# Designing a minibinder for a Flavobacteriaceae response regulator

The target is a DNA-binding response regulator from Flavobacteriaceae, possibly just one domain of it.

Target sequence: MIKALIVDDEQHCIDRLNYLTSKHPEVLEVVATCNTVENALTLIEEVNPDLVFLDIQINGKTGFDFLEALNSVNFNIIFTTAYEQFAIKAFKYSAFDYLLKPIDEDDFTHVLNRLKKGLSNKSLESQMQTLLYNLKANDTSKKITIPTLEGFLVIETNNILYCEADTSYTFIHINDKKIHVSRPLKYYEELLPEDNFFRVHNSFLININHIKSYNKSGFITMDNDSIINVSTRKKEAFLRLIKKRMSH

Starting binder: NRRERRRRFFLSLFEVLEERAPEFIRILRERGLERAEREFREMMREAAEARDRGDPRFSRLVIRAINFALNVLRALGGEGAELADRLLEAMERQ

Co-folded model of the target and the binder:
Amino acid sequence: MIKALIVDDEQHCIDRLNYLTSKHPEVLEVVATCNTVENALTLIEEVNPDLVFLDIQINGKTGFDFLEALNSVNFNIIFTTAYEQFAIKAFKYSAFDYLLKPIDEDDFTHVLNRLKKGLSNKSLESQMQTLLYNLKANDTSKKITIPTLEGFLVIETNNILYCEADTSYTFIHINDKKIHVSRPLKYYEELLPEDNFFRVHNSFLININHIKSYNKSGFITMDNDSIINVSTRKKEAFLRLIKKRMSH
Amino acid sequence: NRRERRRRFFLSLFEVLEERAPEFIRILRERGLERAEREFREMMREAAEARDRGDPRFSRLVIRAINFALNVLRALGGEGAELADRLLEAMERQ
């Protein structure tokens, strides 16, 4: 769930963005709106959003004034503007995306799909490394980065067998090793390729390419001989997925 | 009207992008970014078709292509970052 702040001095624009976001409640939630740069600066600290929809012109100031007043930008930015001439300056700020008003629903959906796929890690450098890696490889060979105390780990998603919930944390199982990470299982469910990873249980997200066997009792044996239970509600969807993939 | 001014503005930006596209594609090929090259070529083709048809989506398609090019070039650094700067400067002159 992405927490979004809307900064725009026109109520009809705020209403438009609220309407568009309301169509995607499982992707993002608007947690606050404001119509001045000063209030936005206060709300950033209170709300700690993942994403800001940022109008370029705000009551005699600019969205750029807002960004320049911050010590650090720890969130993604989507600029909105009615005036095409400001697009060039917005391109200089390395925003996640740019939306021209009036905001088209298909354009908004495109931006949300990019948000879903790409942005588990808010460090700009780490996001760019992931972008470049995914743009070199074919779609079946992707890598993710996991922050550590000394730096980061780069993991090929094809090498992940499954992910296991540990309260609000996750174990990522790679062959005979497991890596304990400080993100919940849902985070990795959203980050990892949907074509290869399926949530079979509240506690388990598996790589379907590493399934060794499945029995009638609802248990999966993974390539490392780990045994994973498929919940009753997930059995039909799991079997449809496996059947579809086996016909290739 | 605003719709026509917007279209003319993005036509000029698209021309700037088209002039720089061969250098961007060369950089992508040299760095082994084959998927990026295919995606960029498709974005440019789609924008050109929208231009020719008078498709109202043209402006958004140009923004998408510019944003893609700038994001990739900045991520590459060095020669890529230099091209990103030159592309921005050329667009500012419009």
């Amino acid at each position: 769930m992405i927490k979004a702040l809307i900064v725009d001095d026109e109520q009809h624009c705020i209403d438009r963005l609220n309407y568009l976001t309301s169509k995607h409640p499982e992707v993002l939630e608007v947690v606050a709106t404001c119509n001045t740069v000063e209030n936005a600066l206060t709300l950033i600290e209170e709300v700690n959003p993942d994403l800001v929809f940022l109008d370029i012109q705000i009551n005699g100031k600019t969205g750029f004034d807002f960004l320049e007043a911050l010590n650090s930008v720890n969130f993604n930015i989507i600029f909105t503007t009615a005036y095409e001439q400001f697009a060039i300056k917005a391109f200089k700020y390395s925003a996640f995306d740019y939306l021209l008003k009036p905001i088209d629903e298909d354009d908004f959906t495109h931006v949300l799909n990019r948000l879903k796929k790409g942005l588990s890690n808010k460090s700009l450098e780490s996001q760019m490394q992931t972008l470049l890696y995914n743009l070199k490889a074919n779609d079946t060979s992707k890598k993710i980065t996991i922050p550590t105390l000394e730096g980061f780990l780069v993991i090929e998603t094809n090498n992940i067998l499954y992910c296991e919930a540990d309260t609000s944390y996750t174990f990522i199982h790679i062959n005979d090793k497991k890596i304990h990470v400080s993100r919940p299982l849902k985070y990795y469910e959203e980050l990892l390729p949907e074509d290869n990873f399926f949530r079979v249980h509240n506690s388990f997200l598996i790589n379907i390419n590493h399934i060794k066997s499945y029995n009638k009792s609802g248990f999966i044996t993974m390539d490392n001989d780990s045994i994973i239970n498929v919940s009753t509600r997930k059995k039909e969807a799991f079997l449809r997925l496996i059947k579809k993939r086996m016909s290739h | 009207n605003r719709r026509e001014r917007r279209r003319r503005f993005f036509l000029s930006l698209f021309e700037v992008l088209e002039e720089r596209a061969p250098e961007f594609i060369r950089i992508l090929r040299e760095r082994g970014l084959e998927r990026a090259e295919r995606e960029f070529r498709e974005m440019m083709r789609e924008a050109a078709e929208a231009r020719d048809r008078g498709d109202p989506r043209f402006s958004r398609l140009v923004i998408r292509a510019i944003n893609f090019a700038l994001n990739v070039l900045r991520a590459l650094g060095g020669e890529g970052a230099e091209l990103a700067d030159r592309l921005l400067e050329a667009m500012e002159r419009q």

All the structures and binding effects here come from computation, not measurement.

## Around the target's Phe91 and Glu84

Does the starting binder, our first template, improve with methionine in place of Ile66 and alanine in place of Leu88? No, the prediction is a large regression. Both original residues, on the binder's third and fourth helices, rest against the target's Phe91, and Leu88 also meets target Lys92. The variant has no reliable pose, perhaps because the pair disturbs the greasy cover over that aromatic ring.

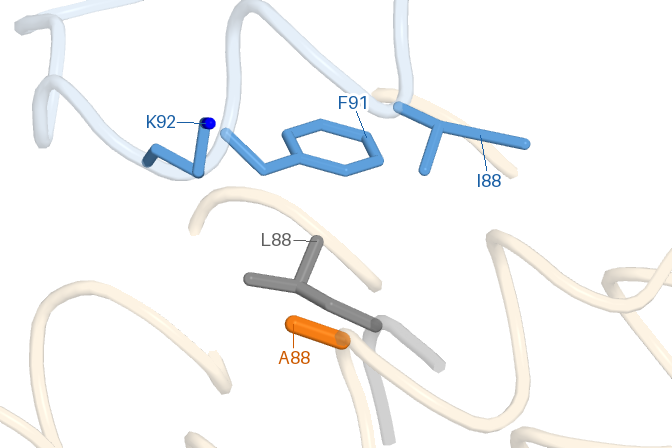
Alanine in place of Leu88 near target Ile88, Phe91 and Lys92, with the old side chain gray, the new one orange and target residues blue. Throughout, dashed lines are the polar contacts of just the one model drawn; the text goes by what most predictions agree on, which may be fewer bonds.

Is it favourable to put tyrosine in place of Arg6, glutamine in place of Arg35 and leucine in place of Arg74? It is predicted to be very unfavourable, with no convincing placement on the target. In the template, Arg6 pairs with target Glu84 and hydrogen-bonds to the backbone of target Ala82 and Lys101. Arg35 lies against target Leu135, while Arg74 bonds to target Ser94 and the Phe91 backbone. Losing so many polar groups at once could explain the result.

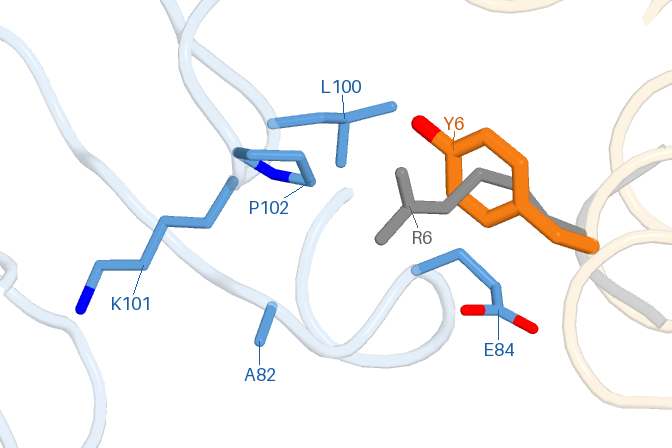
Tyrosine in place of Arg6, laid onto the template's pose, near target Ala82, Glu84 and Lys101.

Does the binder lose affinity with serine in place of Arg6 and tyrosine in place of Glu34? Yes, the predicted loss is large. Serine only grazes target Glu84 and seems too short for arginine's backbone bonds. Tyr34 finds no lasting partner where glutamate brushed target Leu135, and other packing on target Leu132 and Leu135 disappears.

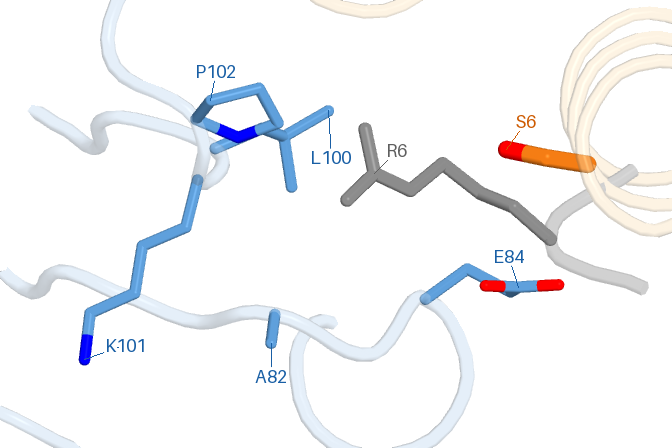
Serine in place of Arg6, near target Ala82, Glu84 and Lys101.

With aspartate in place of Glu39 and isoleucine in place of Arg74, does the binder hold on as well as before? No, its modelled grip is far weaker. Position 39, on the second helix, had little contact to lose. Isoleucine, however, cannot make arginine's side-chain hydrogen bonds and merely skims target Ser94. The binder shifts, giving up packing on target Leu135 and Lys136.

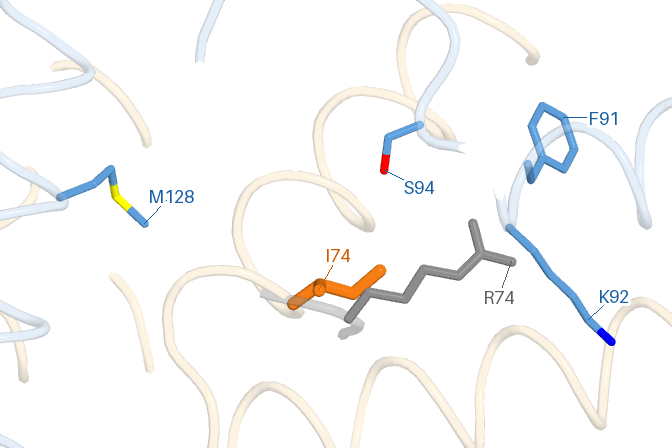
Isoleucine in place of Arg74, near target Phe91, Lys92 and Ser94.

Are lysine in place of Glu39 and tyrosine in place of Leu88 an improvement? No, predicted binding falls sharply. Lys39 makes no stable contact. Tyr88 packs against target Ile88 and Lys92 but leaves Phe91, and the binder's Glu92 loses its salt bridge to target Lys92. The bigger ring may fit poorly where leucine sat.

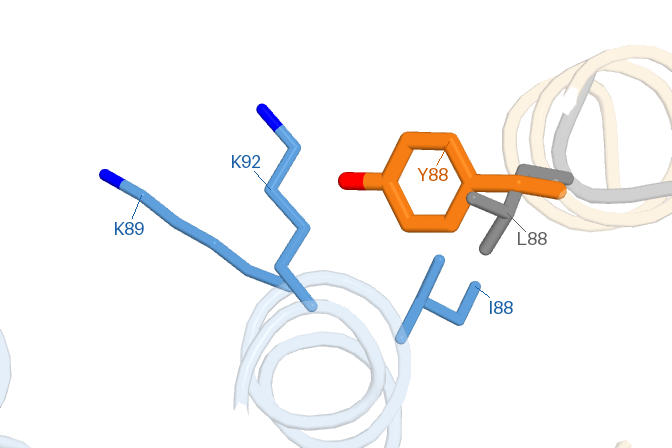
Tyrosine in place of Leu88, with the old binder laid onto the new pose, near target Ile88 and Lys92.

Do methionine in place of Arg64, leucine in place of Asn67 and glutamate in place of Leu70 favour binding? They are predicted to be strongly unfavourable, and no trustworthy pose emerges. Along the third helix, Arg64 had engaged target Asp107 and His110, Asn67 had lightly touched the stretch around target Phe96, and Leu70 had covered target Phe91. Removing a salt bridge while putting a charge beside an aromatic ring is plausibly costly.

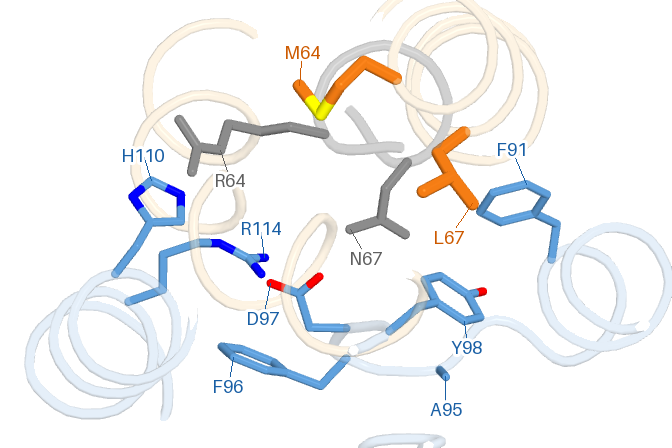
Leucine in place of Asn67 and methionine in place of Arg64, laid onto the template's pose, near target Phe96, Asp97 and His110.

Is affinity lost with glutamate in place of Arg6 and lysine in place of Arg74? Yes, a great deal in the prediction. Lys74 keeps the hydrogen bonds to target Phe91 and Ser94. Glu6 loses arginine's bonds and sets a negative charge beside target Glu84, which makes it the likelier culprit.

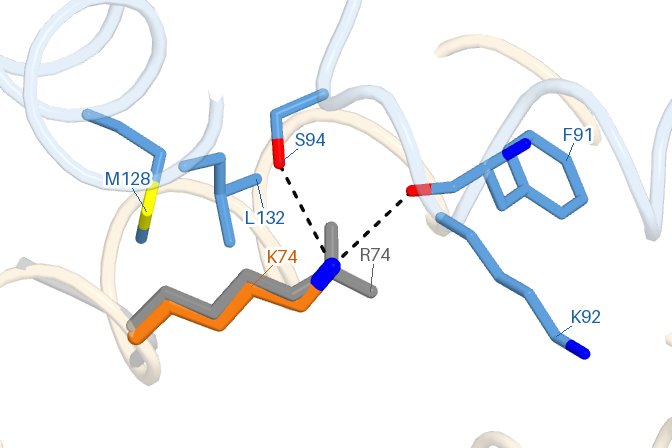
Lysine in place of Arg74, with the old binder laid onto the new pose, near target Phe91, Ser94 and Met128.

## The third helix and its neighbours

Does the binder hold on as well with alanine in place of Leu33 and isoleucine in place of Asn67? No, it is expected to hold less well. Ile67 gains packing on target Phe91 and Asp97, but the shortened loop residue at 33 largely lets go of target Leu135 and Lys136. The new packing may not repay that loss, or position 67 may prefer a polar group.

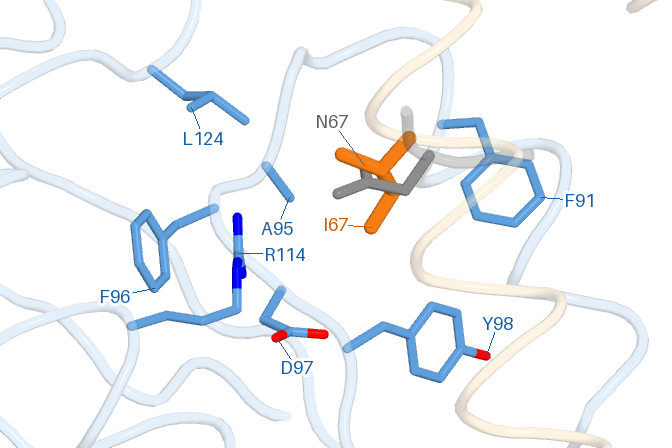
Isoleucine in place of Asn67, near target Phe91, Phe96 and Asp97.

Does binding improve with isoleucine in place of both Phe9 and Leu13, plus arginine in place of Asn71? No, this round is a predicted regression. On the first helix, Ile13 packs more closely on target Ile88, but Ile9 gives up the ring's broad contact with target Glu84, Gln85 and Ile88. Arg71 turns a light touch into packing on target Arg114 and Leu131, probably at the price of repulsion between the arginines.

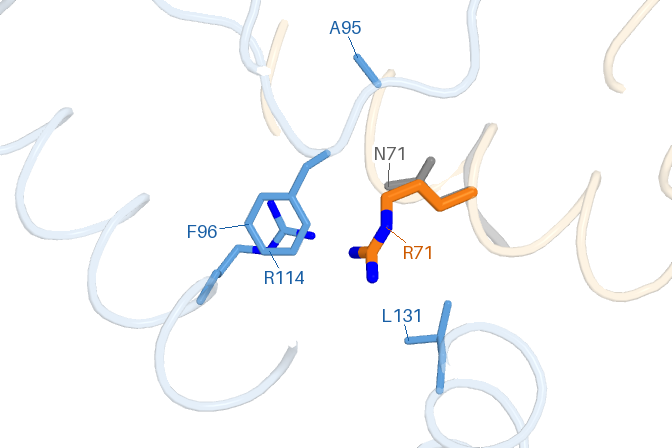
Arginine in place of Asn71, near target Arg114 and Leu131.

Are glycine in place of Arg35, glutamine in place of Glu39 and glutamate in place of Arg60 favourable? No, they are computed to be highly unfavourable, leaving the pose unresolved. Arg60 had formed a salt bridge with target Asp107, which glutamate would be expected to repel. Glycine also removes the side chain that lay on target Leu135 and may loosen the second helix.

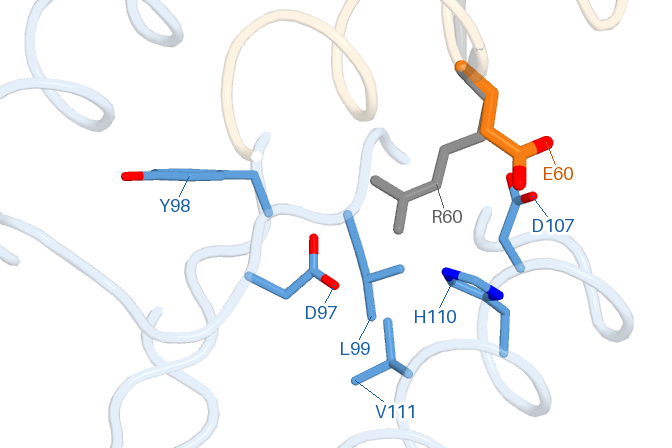
Glutamate in place of Arg60, laid onto the template's pose, near target Tyr98, Leu99 and Asp107.

Do tyrosine in place of Leu13, leucine in place of Ile63 and tyrosine in place of Ile66 cost affinity? Yes, predicted affinity drops. Leu63 keeps the same target partners, Phe91, Tyr98 and Leu100. Tyr66 stays on target Phe91, and Tyr13 presses closer to target Ile88, although the binder's Phe9 loses that residue. These contacts offer no clear explanation.

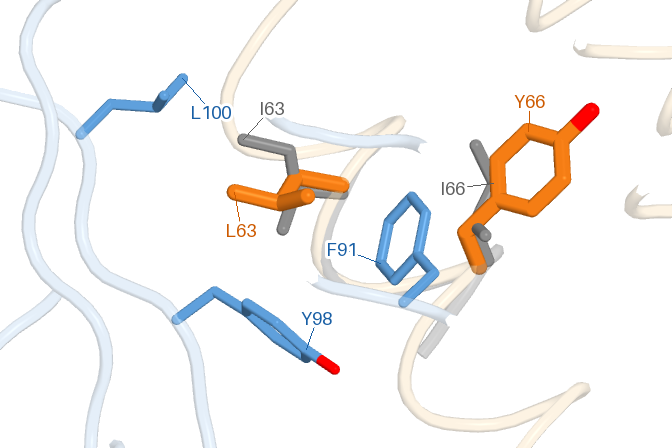
Leucine in place of Ile63 and tyrosine in place of Ile66, near target Phe91, Tyr98 and Leu100.

With glutamine in place of Arg60 and glycine in place of Val72, does the binder hold on as well? Yes, and it is predicted to hold better. Gln60 trades the salt bridge with target Asp107 for hydrogen bonds to the backbone of target Tyr98 and Leu100. A neutral amide can both donate and accept such bonds, which plausibly suits this strand.

Gly72 drops valine's faint contact with target Leu132 and Leu135, and the pose shifts. The binder's Arg57 now pairs with target Asp107, and its Phe10 and Leu13 settle on target Ala87 and Ile88. Arg6 loses its salt bridge, and some packing on target Leu135 and Lys136 goes too. Neither change can take sole credit, and both enter the new template.

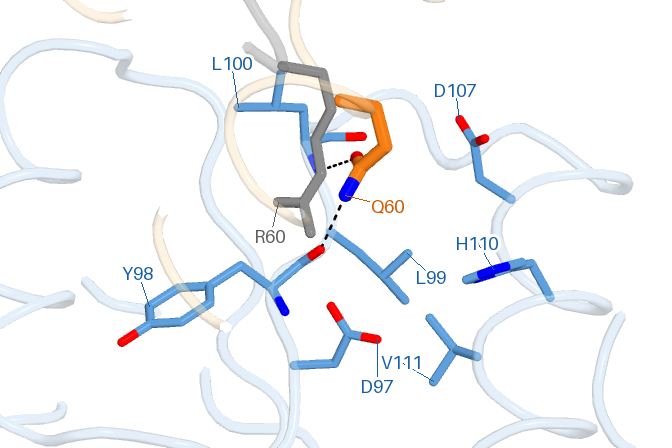
Glutamine in place of Arg60, near target Tyr98, Leu99, Leu100 and Asp107.

## The first helix and the target's acidic patch

Is the new template improved by tyrosine in place of Phe9 and glutamine in place of Ala81? No, modelled binding is worse. Tyr9 keeps target Glu84 but loses Gln85 and Ile88, and the binder's Phe10 comes off target Ala87. Position 81, on the fourth helix, has no steady contact either way, though it could act indirectly.

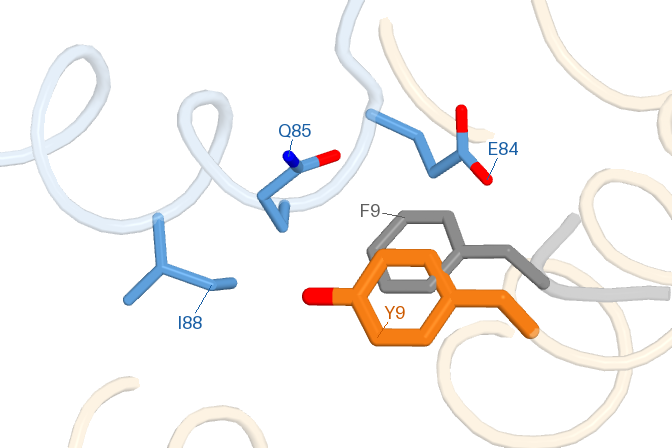
Tyrosine in place of Phe9, near target Glu84, Gln85 and Ile88.

Is tyrosine in place of Phe9 favourable alongside proline in place of Ser12 and lysine in place of Arg57? Yes, this combination is predicted to be favourable. Lys57 bridges target Asp104 and Asp107, where arginine reached only Asp107. Tyr9 rests on target Glu84 and Gln85, and the binder's Arg6 regains its salt bridge with Glu84, although Phe10 leaves target Leu100. Pro12 has no steady contact but might reshape the first helix.

Since the same tyrosine appeared in the previous round's weaker design, its companions probably matter. All three changes join the template.

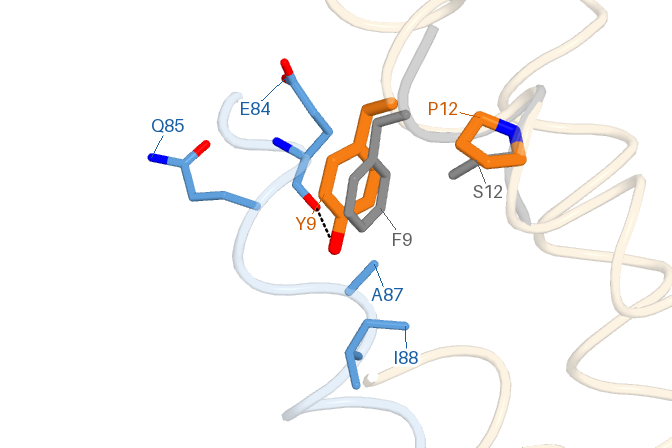
Tyrosine in place of Phe9 and proline in place of Ser12, with the old binder laid onto the new pose, near target Glu84, Gln85 and Ile88.

Does affinity fall with glutamate in place of Arg35, isoleucine in place of Asn67 and glutamine in place of Ala81? Yes, steeply in the prediction, and no dependable pose remains. Of the three, only Asn67 steadily contacts the target in this template, through a hydrogen bond to the Phe96 backbone. Isoleucine's side chain cannot supply that bond, a reasonable suspect for the loss.

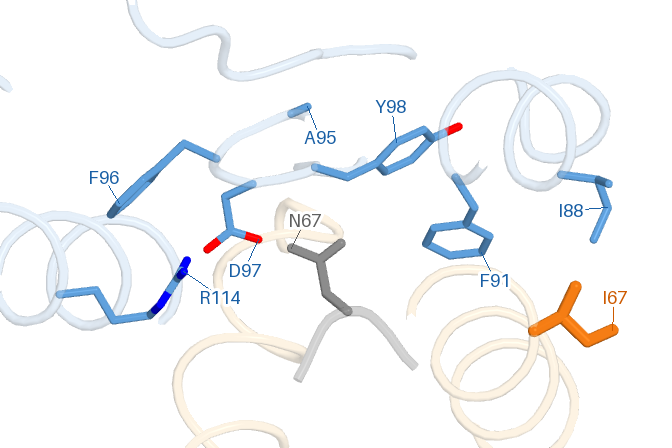
Isoleucine in place of Asn67, laid onto the template's pose, near target Ala95, Phe96 and Asp97.

Is the hold as good with arginine in place of Lys57 and glutamate in place of Arg64? No, the computed hold is weaker, and the binder shifts. Arg57 keeps target Asp107 and bonds to His110 but misses Asp104. Glu64 gains a salt bridge to target Arg114, yet sits near target Asp97 and Asp107, whose repulsion may outweigh it.

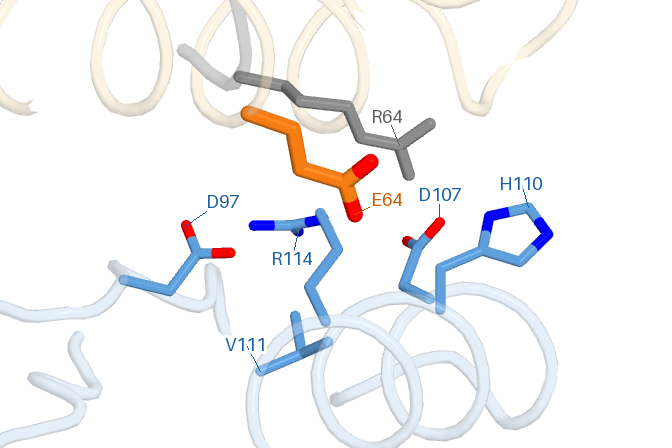
Glutamate in place of Arg64, near target Asp97, Asp107 and Arg114.

Do tryptophan in place of Tyr9 and isoleucine in place of Arg74 improve binding? No, the prediction is much worse. Trp9 extends the ring's contacts from target Glu84 and Gln85 to Ala87 and Ile88. Ile74 loses the hydrogen bond to target Phe91 and, in a shifted pose, meets target Thr130 and Tyr133. Extra packing apparently cannot offset the rearrangement.

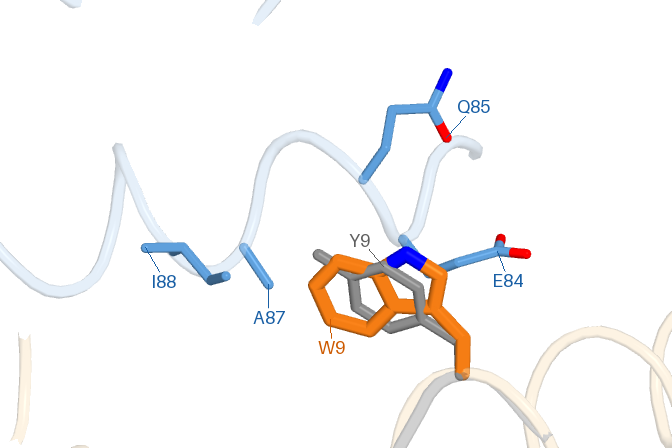
Tryptophan in place of Tyr9, with the old binder laid onto the new pose, near target Glu84, Gln85, Ala87 and Ile88.

## The interface as a whole

The best design carries Tyr9, Pro12, Lys57, Gln60 and Gly72. It is predicted to bind far better than the starting binder, with a confidently modelled interface.

Final binder: NRRERRRRYFLPLFEVLEERAPEFIRILRERGLERAEREFREMMREAAEARDRGDPKFSQLVIRAINFALNGLRALGGEGAELADRLLEAMERQ

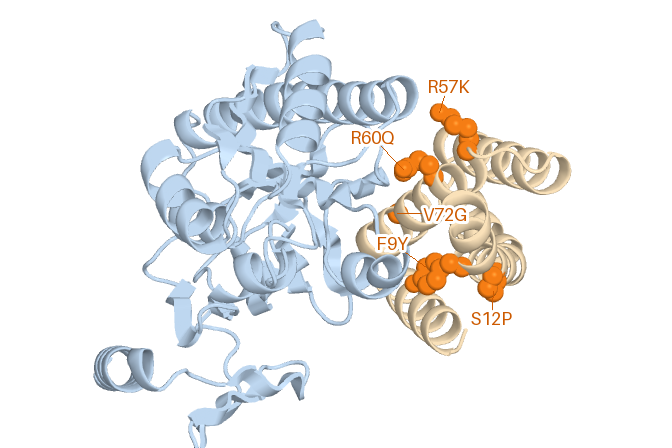
The final complex, with the target pale blue, the binder pale orange and side chains that differ from the start as orange spheres.

Because changes always came in groups, preferences at single positions remain inferences. The predictions favour a hydrophobic centre, with the binder's Ile63, Ile66 and Leu70 around target Phe91. On the first helix, they favour aromatic rings at 9 and 10 beside target Glu84, and leucine at 13 against target Ile88.

Around that centre, they favour positive side chains facing the target's acids: the binder's Arg5 and Arg6 at Glu84, Lys57 at Asp104 and Asp107, and Arg64 at Asp107. Binder Glu92 complements target Lys92. The target's backbone appears to want hydrogen-bonding partners, supplied by Arg6, Gln60, Asn67 and Arg74.

The predictions argue against glutamate at binder positions 6, 60, 64 or 70, and against purely hydrophobic side chains at 67 or 74. They also discourage swapping the binder's Leu88 for something much smaller or bulkier.